Interviewer: The target is a DUF4362 domain-containing protein from Bacillaceae.

Target sequence: MKIQYKKYALPIVSLALFTLIGCANNEKNNNKNETYTFEASKKRGDIIENNDKIYNIEKLDTFVENYNSNKDDSVRITKFNNKNEPIIIDLTVKKEKGSTSIYYDVDYTKTSEKHNENKDIQYSNNTCQKIQKDTGDNKVTYKLECPDTINLITAPK

Starting minibinder: SEDELRYFARIFRYRYMDNRAQAREFARRMDEDEKFRAAFAEAYEQGGGNLENGEEIRRAVEEKYNQ

The predicted pose of the binder on its target:
């Protein structure tokens, strides 16, 4: 009797070794290295919110003006928490037939903070219809109108 | 400049990627992969330094990256 080896080569190899992928994924601090630091984000020209300080806010004023003028524009807002972990927000003016909209994209994968009850969201996307600069007595609030209102940044006057 | 390149890349991905997931992966590569940024910069310049030739830029960026 001769035994053919065709049947035994396939199932054993493929199952056991893919658990090695899990071993490589346990480094939780890689997103804090050189790419998403405050200094790297500032050097890239991001609008930054870091604790109580806001940097490059004039780029958001320009974005509002360009949206209102139906001009292309894109900005990044990077918000750091107390652990220096960023939330990354990209806004892009999108011209469509008969209207101008704003693509709103958020990347939560670089922060350990909870952003909902389950902390399941890695990314958030919306197509928004309006951005406004609301000037109050002592503060300016930049508001994005999607299905709901999003407060992007509040800054002192 | 890097700011200018990233600006065009953010607009480019919504014009020429097939869906939001591909646009997100493009954004991640622009952020995290210096070789990819260099490939996009070169493809963008070869395409005339604007977004009008976007399909050529899209093809060229992957060719340059894989060289």
């Amino acid at each position: 009797m001769k035994i053919q080896y065709k049947k035994y080569a396939l199932p054993i190899v493929s199952l056991a070794l893919f658990t090695l992928i899990g071993c490589a994924n346990n480094e939780k601090n890689n997103n804090k290295n050189e790419t998403y630091t405050f200094e790297a984000s500032k050097k890239r020209g991001d609008i930054i919110e870091n604790n109580d300080k806001i940097y490059n806010i004039e780029k958001l004023d320009t974005f509002v003006e360009n949206y209102n003028s139906n001009k292309d524009d894109s900005v990044r807002i990077t918000k750091f928490n107390n652990k220096n972990e960023p939330i990354i927000i990209d806004l892009t003016v999108k011209k469509e037939k008969g209207s101008t909209s704003i693509y709103y994209d958020v990347d939560y994968t670089k922060t350990s903070e909870k952003h909902n009850e389950n902390k399941d969201i890695q990314y958030s996307n919306n197509t928004c219809q309006k951005i406004q600069k609301d000037t109050g007595d002592n503060k300016v609030t930049y508001k994005l109108e999607c299905p709901d209102t999003i407060n992007l940044i509040t800054a002192p006057k | 400049s890097e700011d200018e390149l990233r600006y065009f890349a953010r607009i480019f991905r919504y014009r020429y990627m097939d869906n939001r997931a591909q646009a997100r992966e493009f954004a991640r590569r622009m952020d995290e992969d210096e070789k990819f940024r260099a490939a996009f910069a070169e493809a963008y310049e070869q395409g005339g330094g604007n977004l009008e030739n976007g399909e050529e830029i899209r093809r060229a960026v992957e060719e340059k990256y894989n060289q």

All structures and outcomes here come from computation, not from experiment.

The first design combines Y14F and D31A in the binder. What happens?

Designer: Y14 lies against target T92 and Y103 and hydrogen-bonds to D105, while D31 hydrogen-bonds to target Y36 and forms a salt bridge with R76. The design ranks far lower than the start, which remains our template. The model cannot place this binder reliably. Both substitutions remove polar groups that probably anchor it, but their effects cannot be separated.

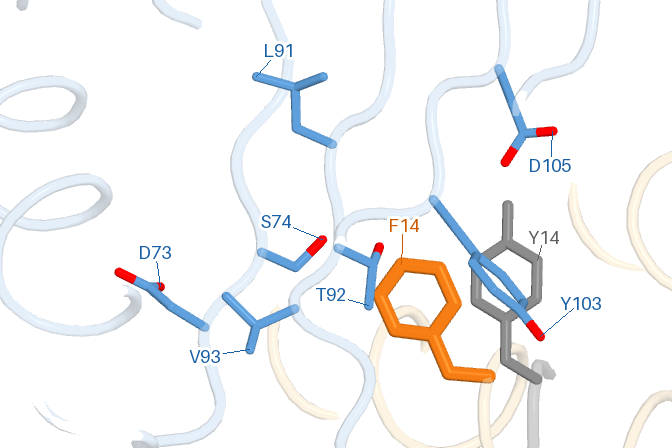
Binder Y14F near target T92, Y103 and D105, with the old side chain gray, the new one orange and target residues blue. The close-ups each come from a single predicted structure, whose polar contacts are dashed; only those that persist from model to model count as bonds in the text.

Interviewer: What about R24Y?

Designer: R24, on the binder's second helix, rests against target Y123. The modelled interface deteriorates sharply. The tyrosine hydrogen-bonds to target D105 and N125, but the binder shifts and its R10 leaves target V75. The new bonds may come at the expense of the wider fit.

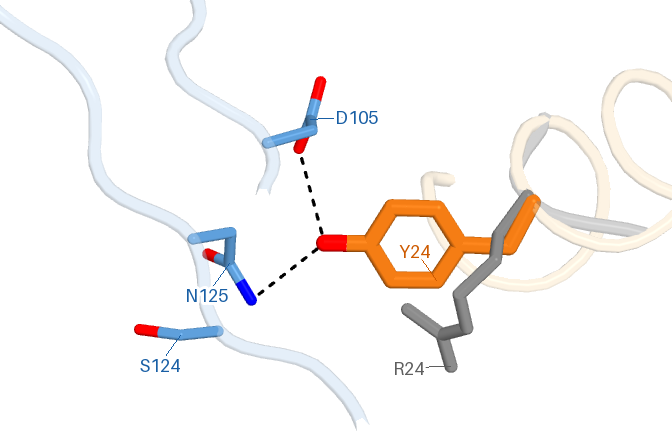
Binder R24Y with target D105, S124 and N125.

Interviewer: And R6W together with E32L?

Designer: R6 sits against target R44, a like charge. E32 hydrogen-bonds to target Y36 and pairs with K110. This design ranks higher and becomes the template. W6 lies against target R44, and L32 meets target K32 and T35. In the shifted pose, binder I11 reaches target S74, and binder Y14 gains a backbone hydrogen bond with target K94. Relief of charge repulsion is plausible, though either substitution could be responsible.

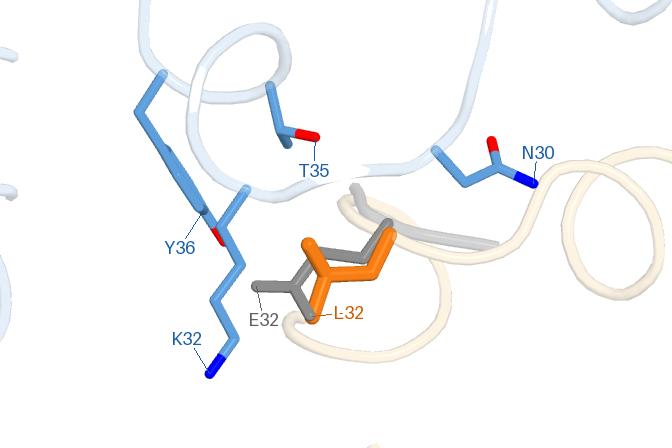
Binder E32L with target K32, T35 and Y36.

Interviewer: How does Y7W fare?

Designer: In the template, Y7 on the first helix only grazes target D72, D73 and S74. The modelled interface improves, so W7 is carried forward. It hydrogen-bonds to target D73, suggesting that the indole offers this aspartate a better-placed donor than tyrosine does.

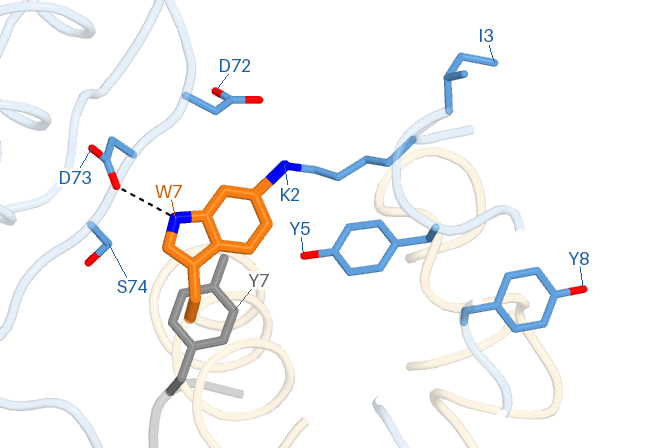
Binder Y7W with target D72, D73 and S74.

Interviewer: What does L51R do?

Designer: L51 sits in a binder loop, in marginal contact with target D72. By the model, the design is less likely to bind. Arginine might seem suited to a nearby aspartate, but it finds no lasting partner and the pose moves. Proximity alone apparently does not secure a salt bridge.

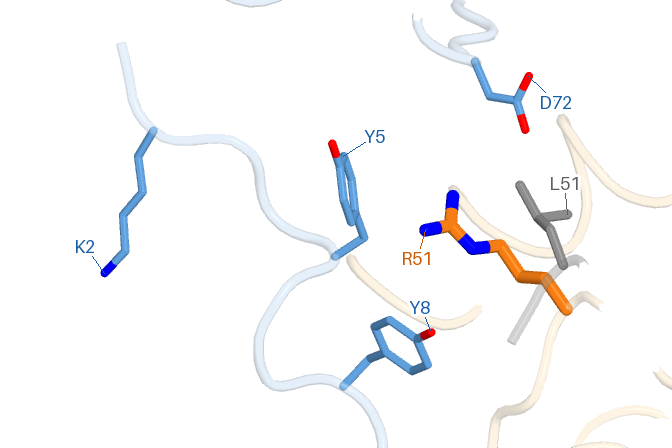
Binder L51R with target K2, Y5, Y8 and D72.

Interviewer: Suppose the substitutions are E4V and L51M?

Designer: E4, on the first helix, has no consistent target contact, and L51 just brushes target D72. This pair ranks lower. Neither new residue engages the target, while binder I11 loses target S74 and binder D31 loses a salt bridge to target R44. The effect looks indirect, and the contacts do not reveal its cause.

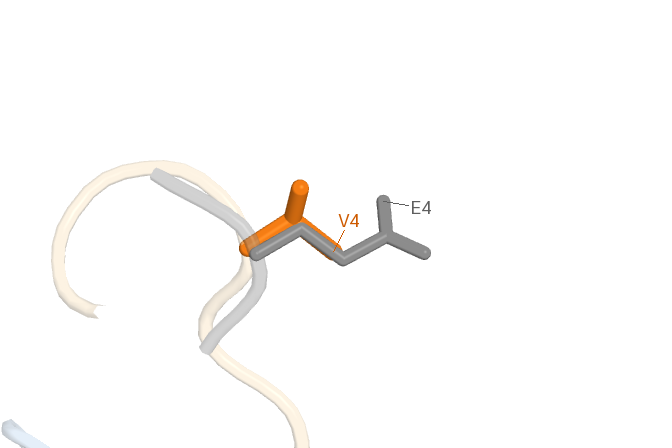
Binder E4V, with no target residue close enough to be drawn.

Interviewer: What about D31Y alone?

Designer: D31, on the second helix, hydrogen-bonds to target Y36 and forms salt bridges with R44 and R76. The model makes this design much less likely to bind and gives it no dependable pose. A small acid probably suits the space beside those arginines, whereas tyrosine removes the charge and adds bulk.

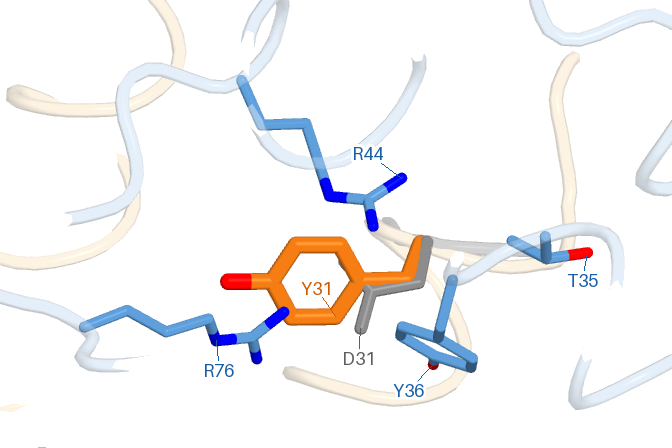
Binder D31Y with target Y36, R44 and R76.

Interviewer: How do W7Q and R13H compare with the template?

Designer: W7 hydrogen-bonds to target D73. R13 pairs with target D90, though it also sits near the positive R76. The design ranks far lower. Q7 keeps the bond to target D73 and adds one to the S74 backbone, but H13 disengages and binder R10 loses its hold on target S74. The missing salt bridge and the displaced R10 are both plausible causes.

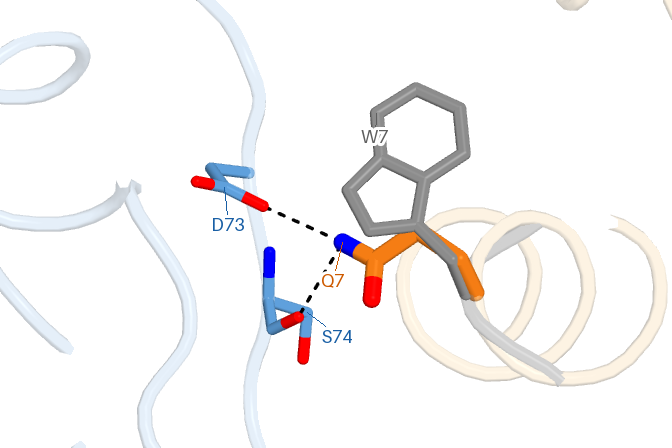
Binder W7Q with target D73 and S74.

Interviewer: And E34Y, on the third helix?

Designer: E34 skims target F18 and G22. Here the modelled interface deteriorates. Y34 settles against target I21, but the binder moves and its I11 parts from target S74. The added hydrophobic contact seems not to repay that disturbance.

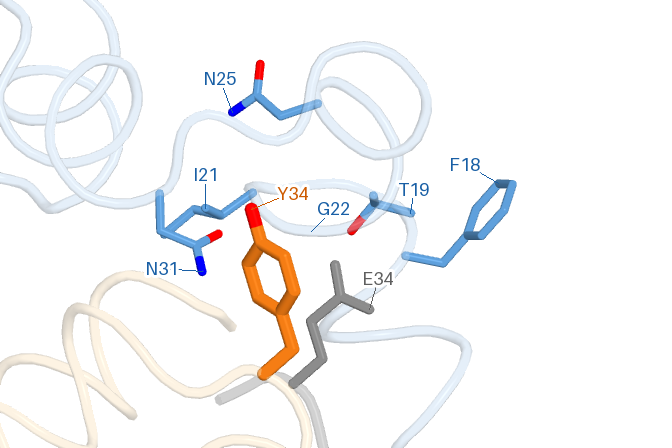
Binder E34Y with target F18, I21 and G22.

Interviewer: What comes of L5M with R37L?

Designer: L5, on the first helix, has no regular target partner, and R37, on the third, leans on target I21. The design falls far below the template in rank, with no reliable placement. The contacts do little to explain so large a change.

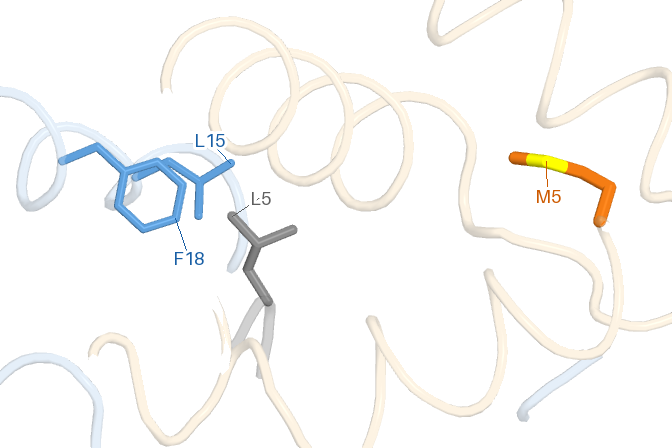
Binder L5M with target L15 and F18.

Interviewer: What about W7R and L32E?

Designer: W7 donates its hydrogen bond to target D73, and L32 touches target T35. By the model, this design is more likely to bind, and it becomes the template. R7 forms a salt bridge with target D73, the restored E32 regains its hydrogen bond to target Y36, and binder E2 now meets target K43. Both substitutions plausibly improve the polar match, so neither gets sole credit.

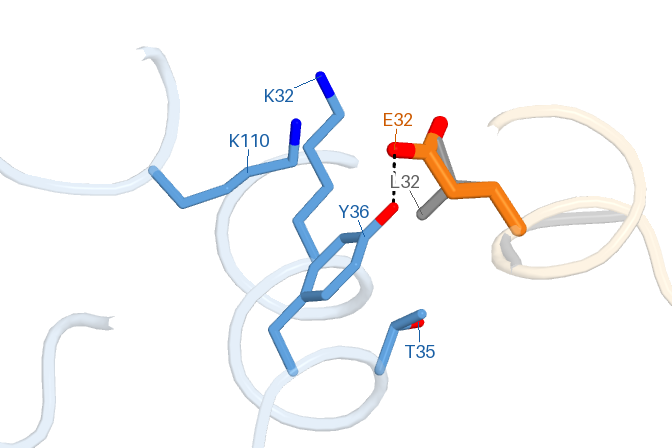
Binder L32E with target K32, T35, Y36 and K110.

Interviewer: How about R7P plus R20Q?

Designer: R7 pairs with target D73. R20, on the second helix, lies along target Y103 and N125, forms a salt bridge with D105, and hydrogen-bonds to T127 and the N126 backbone. The result ranks lower. P7 only grazes target S74, and Q20 scarcely reaches target N125. The lost charge pairs probably matter, and proline may also strain the first helix.

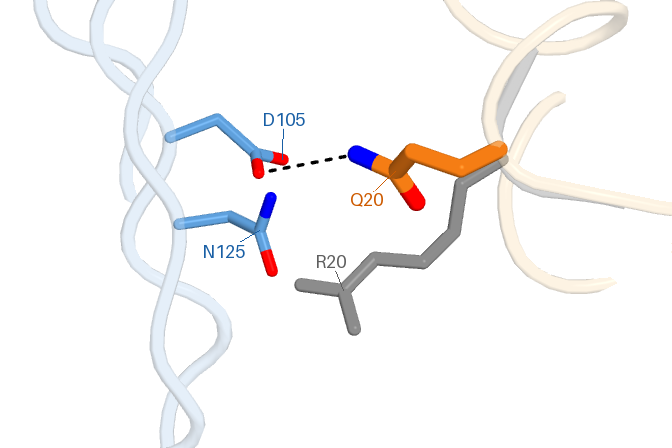
Binder R20Q with target D105 and N125.

Interviewer: And E2D with I11Y?

Designer: Both are on the first helix, where E2 touches target K43 and I11 nestles against target D72, D73 and S74. The modelled interface deteriorates greatly. D2 leaves target K43, Y11 keeps target D72 and D73 but loses S74, and binder R15 loses its salt bridge to target D72. The larger ring may displace the helix, although the shorter acid could contribute.

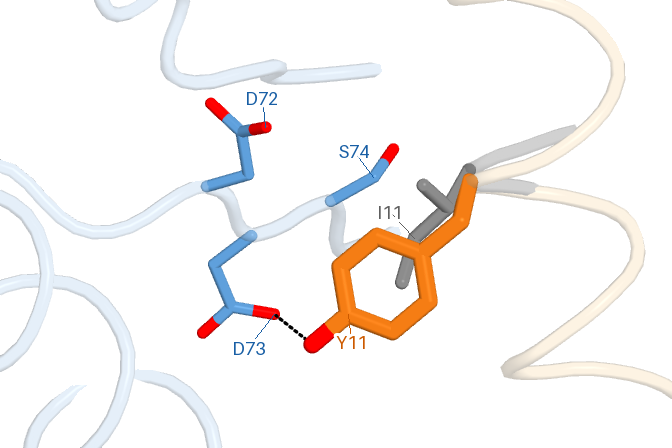
Binder I11Y with target D72, D73 and S74.

Interviewer: What does I11K do by itself?

Designer: It puts a positive charge where isoleucine meets target D72, D73 and S74. The model rates it less likely to bind. K11 touches both aspartates without forming a salt bridge, and binder R15 again loses target D72. Since lysine and tyrosine both give up target S74, this spot seems to favor isoleucine's compact, branched shape.

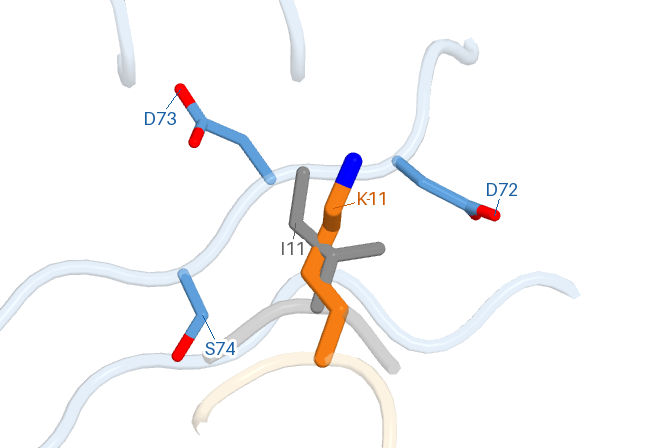
Binder I11K with target D72, D73 and S74.

Interviewer: What about reversing a charge with E2R?

Designer: E2 rests against target K43. The ranking is essentially unchanged, and the template stays. R2 hardly contacts that lysine, while binder R10 gains a hydrogen bond to the backbone of target R44. The charge at binder position 2 appears to matter little.

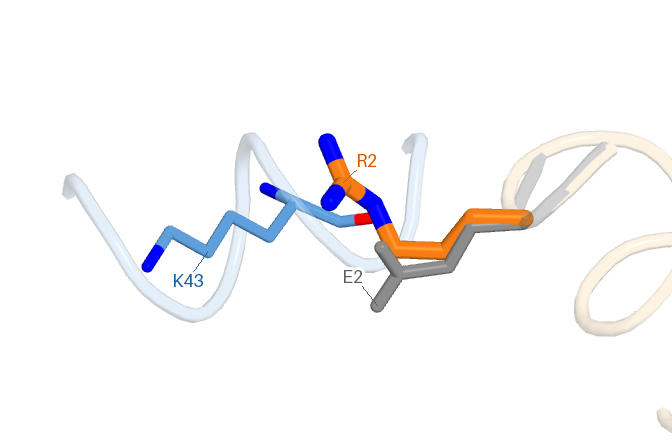
Binder E2R with target K43.

Interviewer: How do W6D and D31E fare?

Designer: W6 lies against target R44, and D31 engages target Y36, R44 and R76. This design ranks much lower. D6 makes only slight contact with target R44. E31 keeps its bonds to target Y36 and R76 but loses R44, and binder E32 separates from target Y36. Opposite charge alone seems insufficient around R44, where the broad ring, the shorter acid or both may fit better.

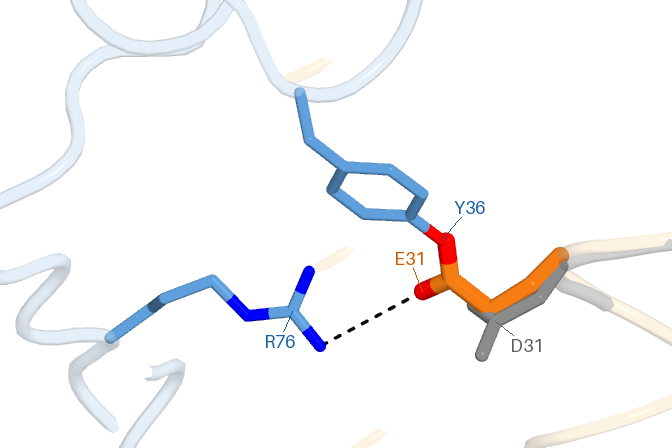
Binder D31E with target Y36 and R76.

Interviewer: And R20S with R24F?

Designer: R20 holds its network around target D105, N126 and T127, and R24 touches target Y123. The design is far less likely to bind, by the model. F24 contacts target D105 and Y123, but S20 only brushes target N125. Serine is probably too short to replace arginine, and phenylalanine cannot supply the missing polar bonds.

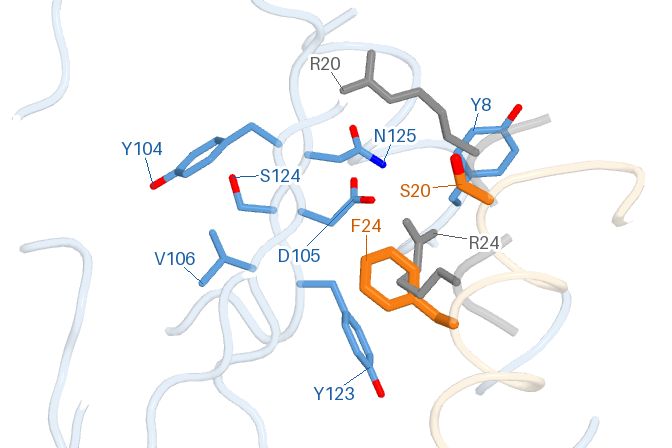
Binder R20S and R24F with target D105, Y123 and N125.

Interviewer: Which design ranks highest overall?

Designer: The template carrying R6W and Y7R, with position 32 back at its original glutamate. It ranks far higher than the start, and its interface is predicted with confidence.

Final sequence: SEDELWRFARIFRYRYMDNRAQAREFARRMDEDEKFRAAFAEAYEQGGGNLENGEEIRRAVEEKYNQ

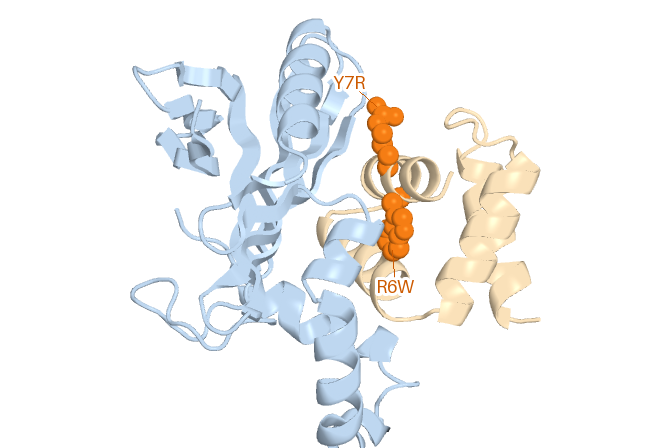
The whole final complex, with the target pale blue, the binder pale orange and the side chains that differ from the start as orange spheres.

Interviewer: What does this target want from a binder?

Designer: The predictions favor arginines facing the target's aspartates: binder R7, R13, R15 and R20 pair with target D73, D90, D72 and D105, respectively. On the first helix, they also favor tryptophan at 6 against target R44, compact isoleucine at 11, R10 bonding to the backbone of target S74, and Y14 offering its hydroxyl to target D105. On the second, they favor arginine at 24 beside target Y123, a short acid at 31 between target R44 and R76, and glutamate at 32 by target Y36.

Single substitutions support the importance of binder positions 7, 11, 24 and 31, while the other preferences rest on paired substitutions or contacts alone. The predictions argue against tyrosine at 24, 31 or 34, lysine or a bulky ring at 11, shortening R13 or R20, and replacing L51. A new local contact seems worth little if it pulls the binder away from those it already has.